# Tuning a nanobody interface against the quinol monooxygenase YgiN

The starting design was a nanobody (VHH) that lay across a helical surface and an adjoining loop and strand of YgiN, a quinol monooxygenase from Bacteroidota. All structures and binding effects here are model predictions, and experiments might show something different.

Target sequence: MHIYLTAFIKAAPGKEAALKDFLLNMVSESKKEAACLRYDLQEEVGQPGSFIFHELWESEEGLTAHNSTPHIKAFAAEAPNLLGAPVQIIKGHLVTK

Starting nanobody: DVQLVESGGGSVQAGGSLRLSCAASGRTFILNAMAWFRQAPGKEREFVVAINLQNGITSYADSVKGRFTISVDNAKDTVYLQMNSLKPEDTAVYYCAAGLFYDIPPEDYDYWGLGTQVTVSS

Here is the predicted structure of the unmutated complex.
């Protein structure tokens, strides 16, 4: 069953550009994962440093494997320096047909 | 960085209670999950309980459901584990863990404490 995931990531003050660069690299690496069907990064209009991920994963197993990859581990290591708020994650199932 | 320090371990008779604390320090505002694990001598570390810091939803191992309760202070930098109706098989070192994500595999938590010993005698 496909997993839809939306994540909100907010930069610490003064870290907006650094976080954006980090997240763009994370997009590039995540798209190499076979289970990754979508990995779109947006920045909120009028809110520099407030980012939104729209992700689609082939399976829960694929998403679990993604969370253990070197690029996600690298993000976890840098998060104390880059983030101004906890990452917010919402997992959903498609209800439209 | 984030540091976790457990306290409240000790010895208790079977049927007794203990309350563990885990104090988080550093950049704790980034945390989304906190959990307790335990490891008995010669065994693999096992999951006990986790809490999603955003919405308070908890997940318990079957072996502790109804006996253990996790809670968090208002500042979300101290987690408690109330352990009631303790059994000798609950004897272990109890580790506090914390993570940036609340739906990661239990073994992939980002921060770990050094542990506190709980001994339950029959």
């Amino acid at each position: 069953m496909h997993i839809y995931l939306t994540a909100f990531i907010k930069a610490a003050p003064g870290k907006e550009a650094a976080l954006k660069d980090f997240l763009l690299n994370m997009v590039s690496e995540s798209k190499k994962e076979a289970a990754c069907l979508r990995y779109d990064l947006q920045e909120e209009v009028g809110q520099p440093g407030s980012f939104i991920f729209h992700e689609l994963w082939e399976s829960e197993e694929g998403l679990t494997a993604h969370n253990s990859t070197p690029h996600i581990k690298a993000f976890a290591a840098e998060a104390p320096n880059l983030l101004g708020a906890p990452v917010q994650i919402i997992k959903g199932h498609l209800v439209t047909k | 960085d984030v540091q976790l320090v457990e306290s409240g371990g000790g010895s208790v008779q079977a049927g007794g209670s203990l309350r563990l604390s885990c104090a988080a320090s550093g950049r704790t505002f980034i945390l989304n999950a906190m959990a307790w694990f335990r490891q008995a001598p010669g065994k693999e570390r096992e999951f006990v309980v986790a809490i999603n810091l955003q919405n308070g939803i908890t997940s318990y191992a079957d072996s502790v459901k109804g006996r253990f309760t996790i809670s968090v202070d208002n500042a979300k930098d101290t987690v408690y584990l109330q352990m009631n109706s303790l059994k000798p098989e609950d004897t272990a070192v109890y580790y506090c863990a914390a993570g940036l994500f609340y739906d990661i595999p239990p073994e992939d938590y980002d921060y770990w404490g050094l542990g506190t010993q709980v001994t339950v005698s029959s």

Residues are numbered sequentially along each chain, not by an antibody scheme. In CDR1, Arg27 and Ile30 rested on target Pro80, Phe29 covered the target loop from Leu83 to Ala85, and Asn32 hydrogen-bonded to the backbone of target Val87. Gln54 of CDR2 lay against target Gln88. In CDR3, Leu100 met target Ala76 and Ala79, Phe101 met target Phe75, Val87 and Ile89, and Asp103 and Asp108 formed salt bridges with target Lys91 and Lys73, respectively.

Each step mutated the current lead, the best design up to that point, and was compared with it.

## CDR1 and the target loop

Step 1, Thr28Ala + Leu31Phe, was computed to be favorable. Position 28 made no lasting contact in either form, and Phe31 only grazed target Pro86, as leucine had. Elsewhere, framework Val2 reached target Pro80 and Phe101 traded target Val87 for Ile72, while Tyr102 let go of target Ile89. The mutated residues' own contacts did not explain the gain. Both mutations were carried forward.

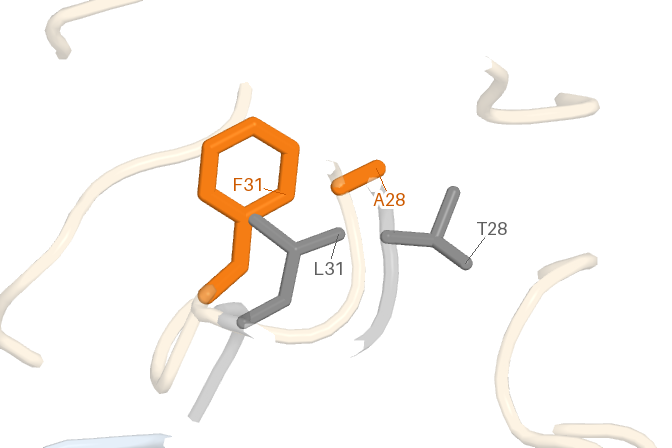
Thr28Ala and Leu31Phe, with old side chains in gray and new ones in orange; target residues, blue in these close-ups, are too distant to be drawn here. Dashes in these pictures mark polar contacts in a single prediction; the text follows the consensus of the predictions, so the two can differ.

With Phe29Leu + Tyr102Phe + Asp108Glu in step 2, predicted binding was about the same. Leu29 gave up the packing on target Gly84 and Ala85, and position 102 stayed out of contact. Glu108 lost the aspartate's hydrogen bond to target Ser68 and salt bridge to Lys73, but leaned on Ser68 and bonded to Lys73 through its own backbone. New contacts from Gln54 to target Ile89 and from Asp103 to target Leu63 may have offset the losses. The current lead stayed as it was.

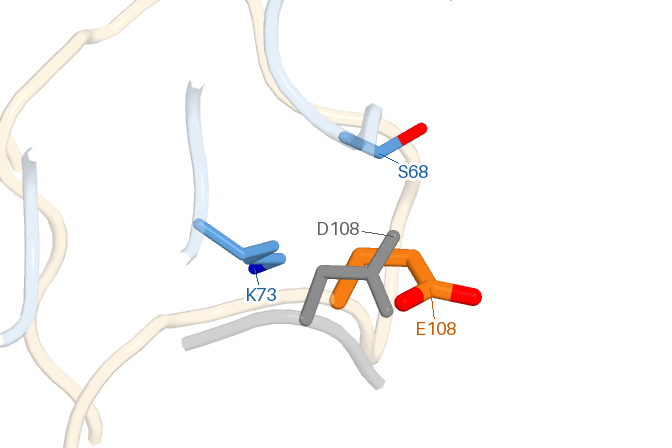
Asp108Glu beside target Ser68 and Lys73.

Step 3, the reversion Phe31Leu, was computed to be roughly neutral. Leu31 settled on target Ala76, and Ile30 moved onto the target loop as Phe29 and Asn32 lost their hold there. CDR1 apparently had more than one comparable way to sit, and the ring at position 31 did not seem essential. Phe31 remained in the current lead.

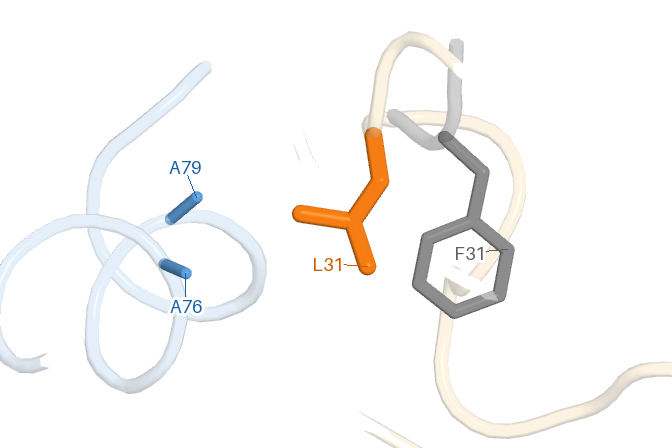
Phe31Leu near target Ala76 and Ala79.

## CDR3 against the helical surface

Asp108Ile, alone in step 4, made predicted binding stronger. The aspartate had bonded to target Ser68 and paired with Lys73, whereas isoleucine packed against target Thr64 and Asn67. The neighbors adjusted too: Asp103 exchanged its salt bridge to target Lys91 for a hydrogen bond to Thr64, and the backbones of Glu107 and Tyr109 bonded to target Lys73, although Phe101 left target Phe75.

Exposed salt bridges often contribute little because water competes for both charges. A branched nonpolar side chain probably suited this spot by covering the carbon atoms of polar residues while other groups satisfied the lysine. Ile108 joined the current lead.

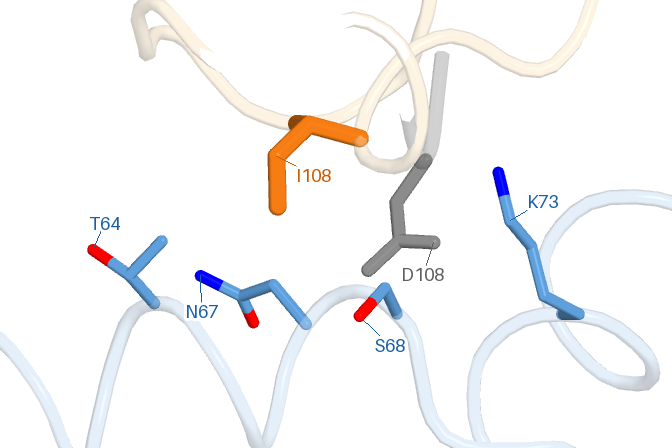
Asp108Ile with target Thr64, Asn67, Ser68 and Lys73, the old binder laid onto the new pose.

In step 5, Phe29Leu + Asp103Asn + Ile108Glu gave much weaker predicted binding. Leu29 again slipped off target Gly84 and Ala85, and Asn103 only brushed target Thr64, losing the hydrogen bond. Glu108 bonded to target Ser68 instead of covering Thr64 and Asn67, and Tyr109 released target Lys73. Since Leu29 had been tolerated in step 2, the CDR3 mutations were the likelier cause, though neither was isolated. The variant was dropped.

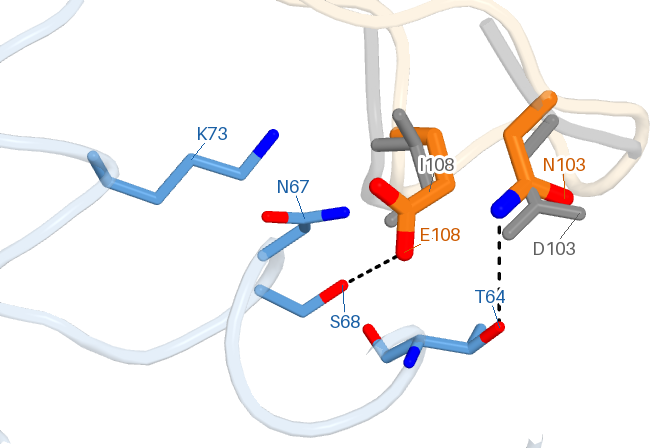
Ile108Glu and Asp103Asn with target Thr64, Asn67, Ser68 and Lys73.

## Around CDR2

Step 6, Ile57Ser, left predicted binding essentially unchanged. Neither side chain made steady contact with the target, which fit the lack of response. It was not adopted at this step.

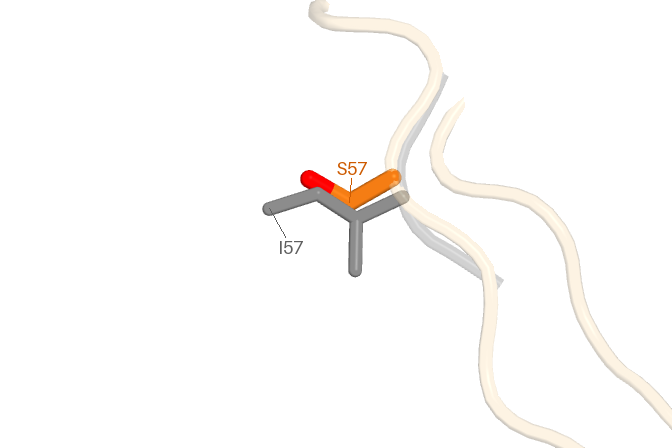
Ile57Ser, with no target residue near enough to be drawn.

The combination Asn55Asp + Ile57Ser + Ile104Arg in step 7 was computed to be favorable. None of these positions held a steady contact before or after, so the contacts offered no explanation. Ser57 alone had done little, which pointed toward the new charges or a joint effect, perhaps through loop shape or longer-range electrostatics. All three mutations entered the current lead.

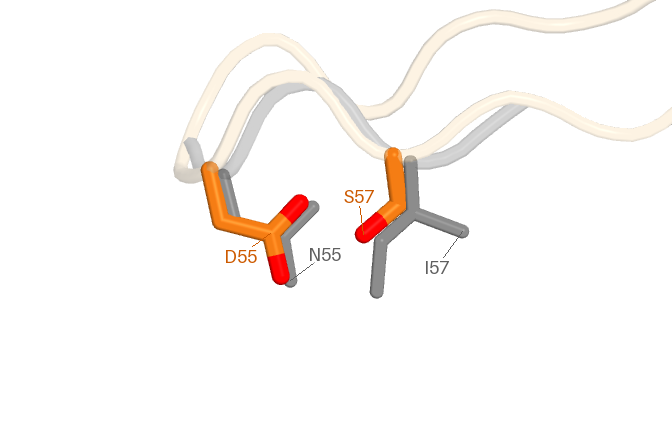
Asn55Asp and Ile57Ser, with no target residue close enough to appear.

## Where CDR1 and CDR3 meet the target

Predicted binding was weaker after step 8, Phe31Leu + Phe101Leu + Asp103Ser. Phe101 had spanned target Asn67, Ile72 and Ile89. The smaller leucine kept Asn67 and reached Leu63, but left both isoleucines. Ser103 lost the bond to target Thr64, and Gln54 lost one that it made in the current lead to the backbone of target Ile89. Leu31 rearranged CDR1 much as in the neutral step 3, so suspicion fell mainly on the CDR3 pair. Nothing was kept.

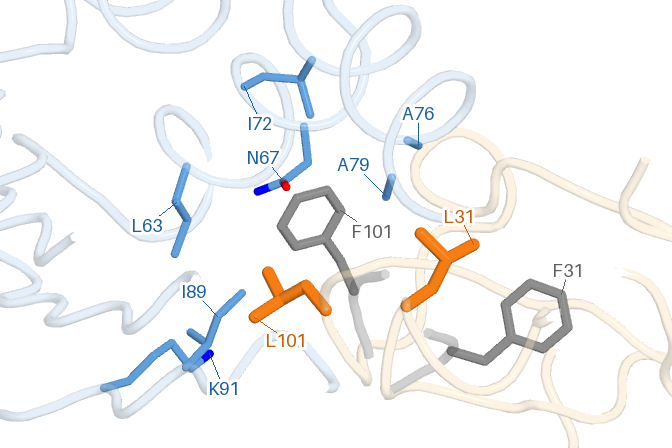
Phe101Leu and Phe31Leu among target Leu63, Asn67, Ile72, Ala76, Ala79 and Ile89.

Asp110Ser, in step 9, had little computed effect on binding. Asp110 had formed a salt bridge with target Lys73 and rested on Ala76, while serine merely skimmed Ala76. The backbone bond from Tyr109 to that lysine also disappeared. As in step 4, a charge pair with target Lys73 appeared dispensable. The current lead retained Asp110.

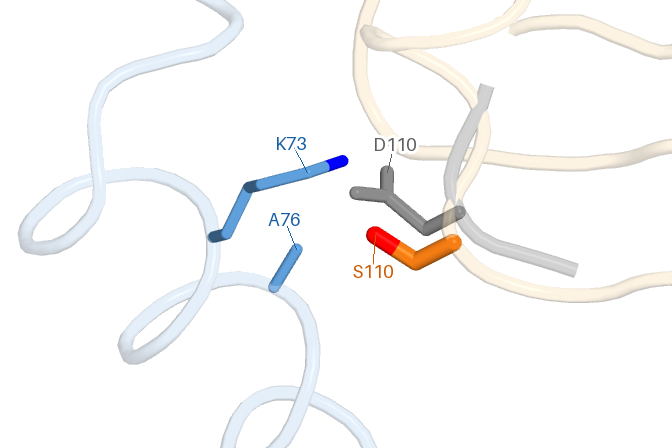
Asp110Ser next to target Lys73 and Ala76.

Step 10, Arg27Asn + Glu107Leu, was computed to be strongly unfavorable and was discarded. Arginine had hydrogen-bonded to the backbones of target Pro80 and Leu83, but the shorter asparagine held only Pro80. Leu107 lost the glutamate's contact with target Ser68 and its backbone bond to Lys73. Despite some new CDR3 contacts, Gln54, Phe101 and Pro105 each lost packing as well. Either mutation could have unsettled the interface.

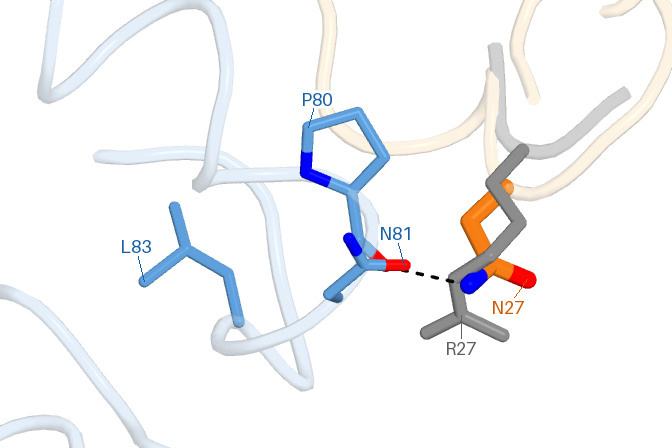
Arg27Asn by target Pro80, Asn81 and Leu83.

Phe29Lys + Tyr109Ser + Tyr111Val followed in step 11, and predicted binding was far weaker. Lys29 left target Gly84 and Ala85, Ser109 lost the backbone bond to target Lys73, and Val111 lost the tyrosine's bond to the backbone of target Ala76. The binder shifted, bringing Arg104 onto target Asn67 and pulling Gln54 off the target strand. Removing these aromatic side chains together may have cost both contact surface and support for the loops. The current lead stood.

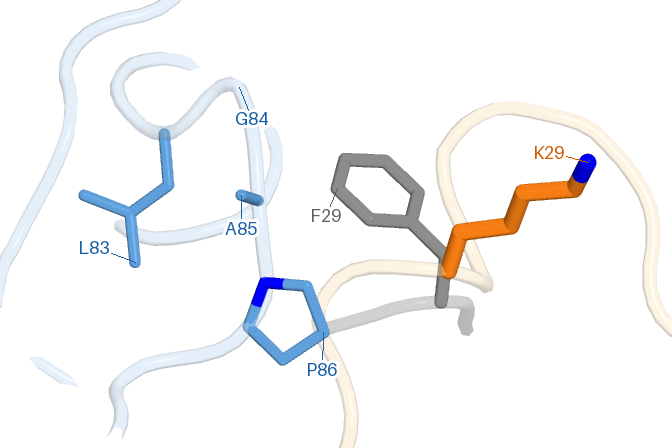
Phe29Lys at the target loop of Leu83, Gly84, Ala85 and Pro86.

## The target strand and the middle of CDR3

Step 12 combined Gln54Asn + Phe101Tyr + Ile108Glu and was computed to be highly unfavorable. Asn54 stayed against target Gln88, but its hydrogen bond moved from the backbone of Ile89 to that of Val87. Tyr101 lost target Ile72, possibly because its hydroxyl fitted the site poorly. Glu108 bonded to target Asn67 but left Thr64, as did Asp103. The blame could not be divided, and none of the mutations was retained.

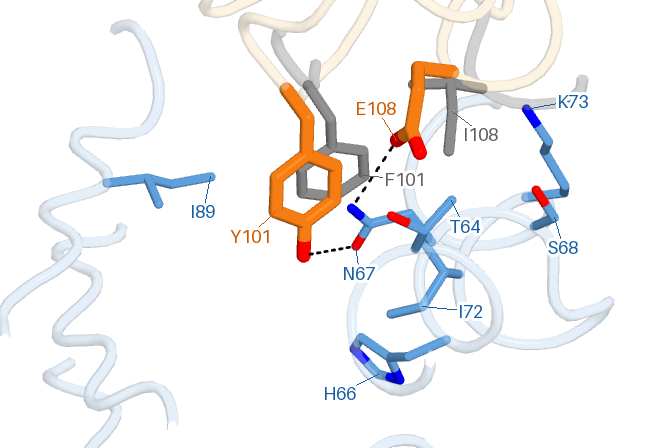
Phe101Tyr and Ile108Glu with target Thr64, Asn67, Ser68, Ile72, Lys73 and Ile89.

For Gln54Asn + Leu100Phe + Ile108Glu in step 13, predicted binding was weaker. Asn54 again bonded to target Val87, this time leaving both Gln88 and Ile89. Phe100 kept the leucine's contacts with target Phe75, Ala76 and Ala79 and added Val87, while Glu108 both packed against and bonded to target Thr64 and Asn67. However, Phe29 and Asn32 came away from the target loop. New contacts apparently did not make up for those displaced, and the variant was set aside.

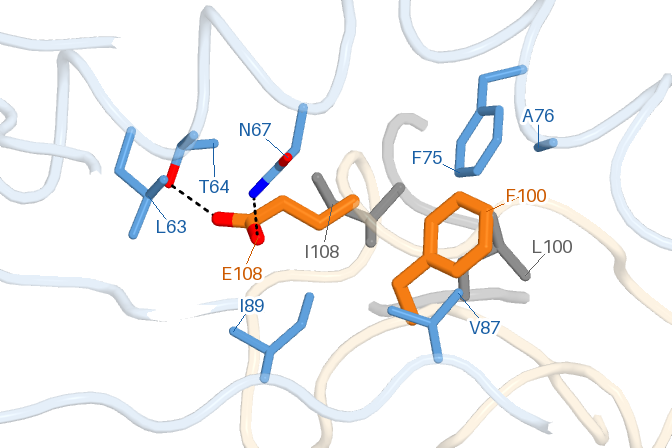
Leu100Phe and Ile108Glu with target Thr64, Asn67, Phe75, Ala76 and Val87.

Step 14, Asp103Leu + Pro105Ser, weakened predicted binding sharply. Leu103 touched target Thr64 but could not replace the aspartate's hydrogen bond, and Ser105 lost the proline's packing on the same threonine. Glu107 and Tyr109 also lost contacts, with target Ser68 and Lys73 respectively. Proline restricts the backbone, so its removal may have loosened this stretch of CDR3. Neither mutation was kept.

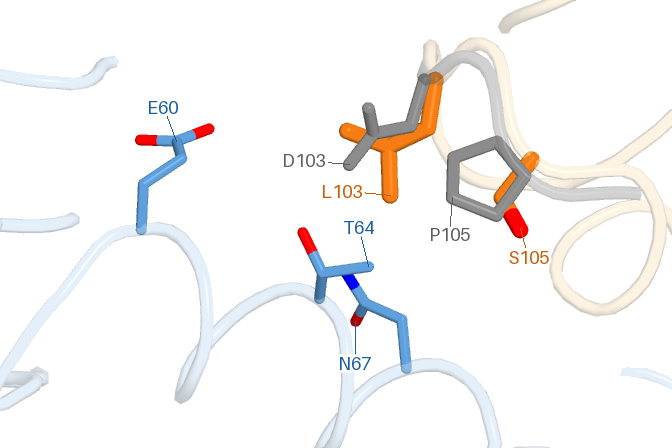
Asp103Leu and Pro105Ser near target Glu60, Thr64 and Asn67.

The pair Phe101Asn + Ile108Lys in step 15 was computed to be very unfavorable. No reliable bound arrangement emerged, so the new contacts could not be read. Plausibly, the pair stripped away the nonpolar cover over target Thr64, Asn67, Ile72 and Ile89 while placing a positive charge near target Lys73. The current lead was unchanged.

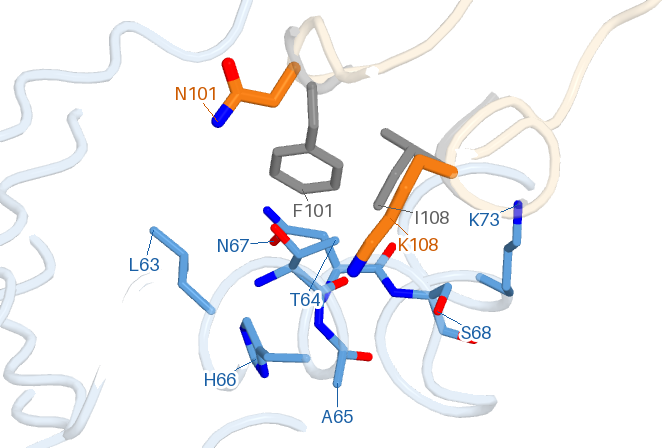
Phe101Asn and Ile108Lys laid onto the earlier design's pose, near target Leu63, Thr64, Asn67, Ser68 and Lys73.

Step 16 tested Gln54Asn alone, and predicted binding was weaker. Glutamine had lain on target Gln88 and bonded to the backbone of Ile89, whereas asparagine only grazed Val87. The amide is the same in both, so the missing methylene probably left it short of Ile89, a bond it also failed to make in steps 12 and 13. This mutation may therefore have contributed to those losses. Gln54 was kept.

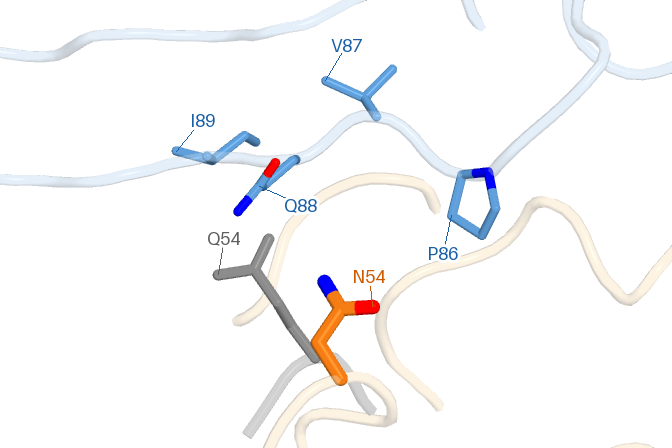
Gln54Asn alongside target Pro86, Val87, Gln88 and Ile89.

## The resulting complex

The best design overall came from step 7 and carried Thr28Ala + Leu31Phe + Asn55Asp + Ile57Ser + Ile104Arg + Asp108Ile. Its predicted binding was far stronger than that of the starting design, and its interface was modelled with confidence.

Final nanobody: DVQLVESGGGSVQAGGSLRLSCAASGRAFIFNAMAWFRQAPGKEREFVVAINLQDGSTSYADSVKGRFTISVDNAKDTVYLQMNSLKPEDTAVYYCAAGLFYDRPPEIYDYWGLGTQVTVSS

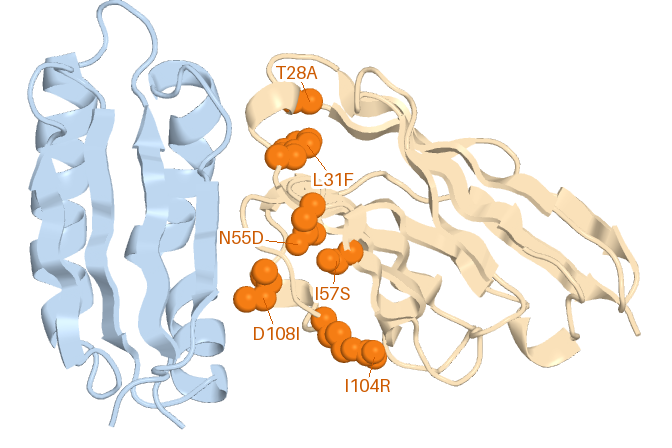
The whole final complex, with the target in pale blue, the binder in pale orange and side chains that differ from the start as orange spheres.

## What YgiN wants from a binder

The predictions most directly favored two features, each isolated by a single mutation. One was a branched nonpolar side chain at binder position 108, over target Thr64 and Asn67. The other was a glutamine at position 54, long enough to reach the backbone of target Ile89.

Combined mutations gave less certain support for phenylalanine at 101, spanning target Ile72 and Ile89, and for Asp103 and Pro105 against target Thr64. They also argued for preserving Arg27 at the backbones of target Pro80 and Leu83, along with Glu107, Tyr109 and Tyr111 on the helical surface. Binder Leu100 covered target Phe75, Ala76 and Ala79, with no demonstrated benefit from enlarging it.

Positions 31, 57 and 110 tolerated the substitutions tried, and the mutations of steps 1 and 7 were computed to help as groups, without a clear structural reason. The predictions favored avoiding a shorter side chain at 54, a charge at 108 and smaller or more polar residues at 101, and they gave little reason to sacrifice packing for a salt bridge to target Lys73.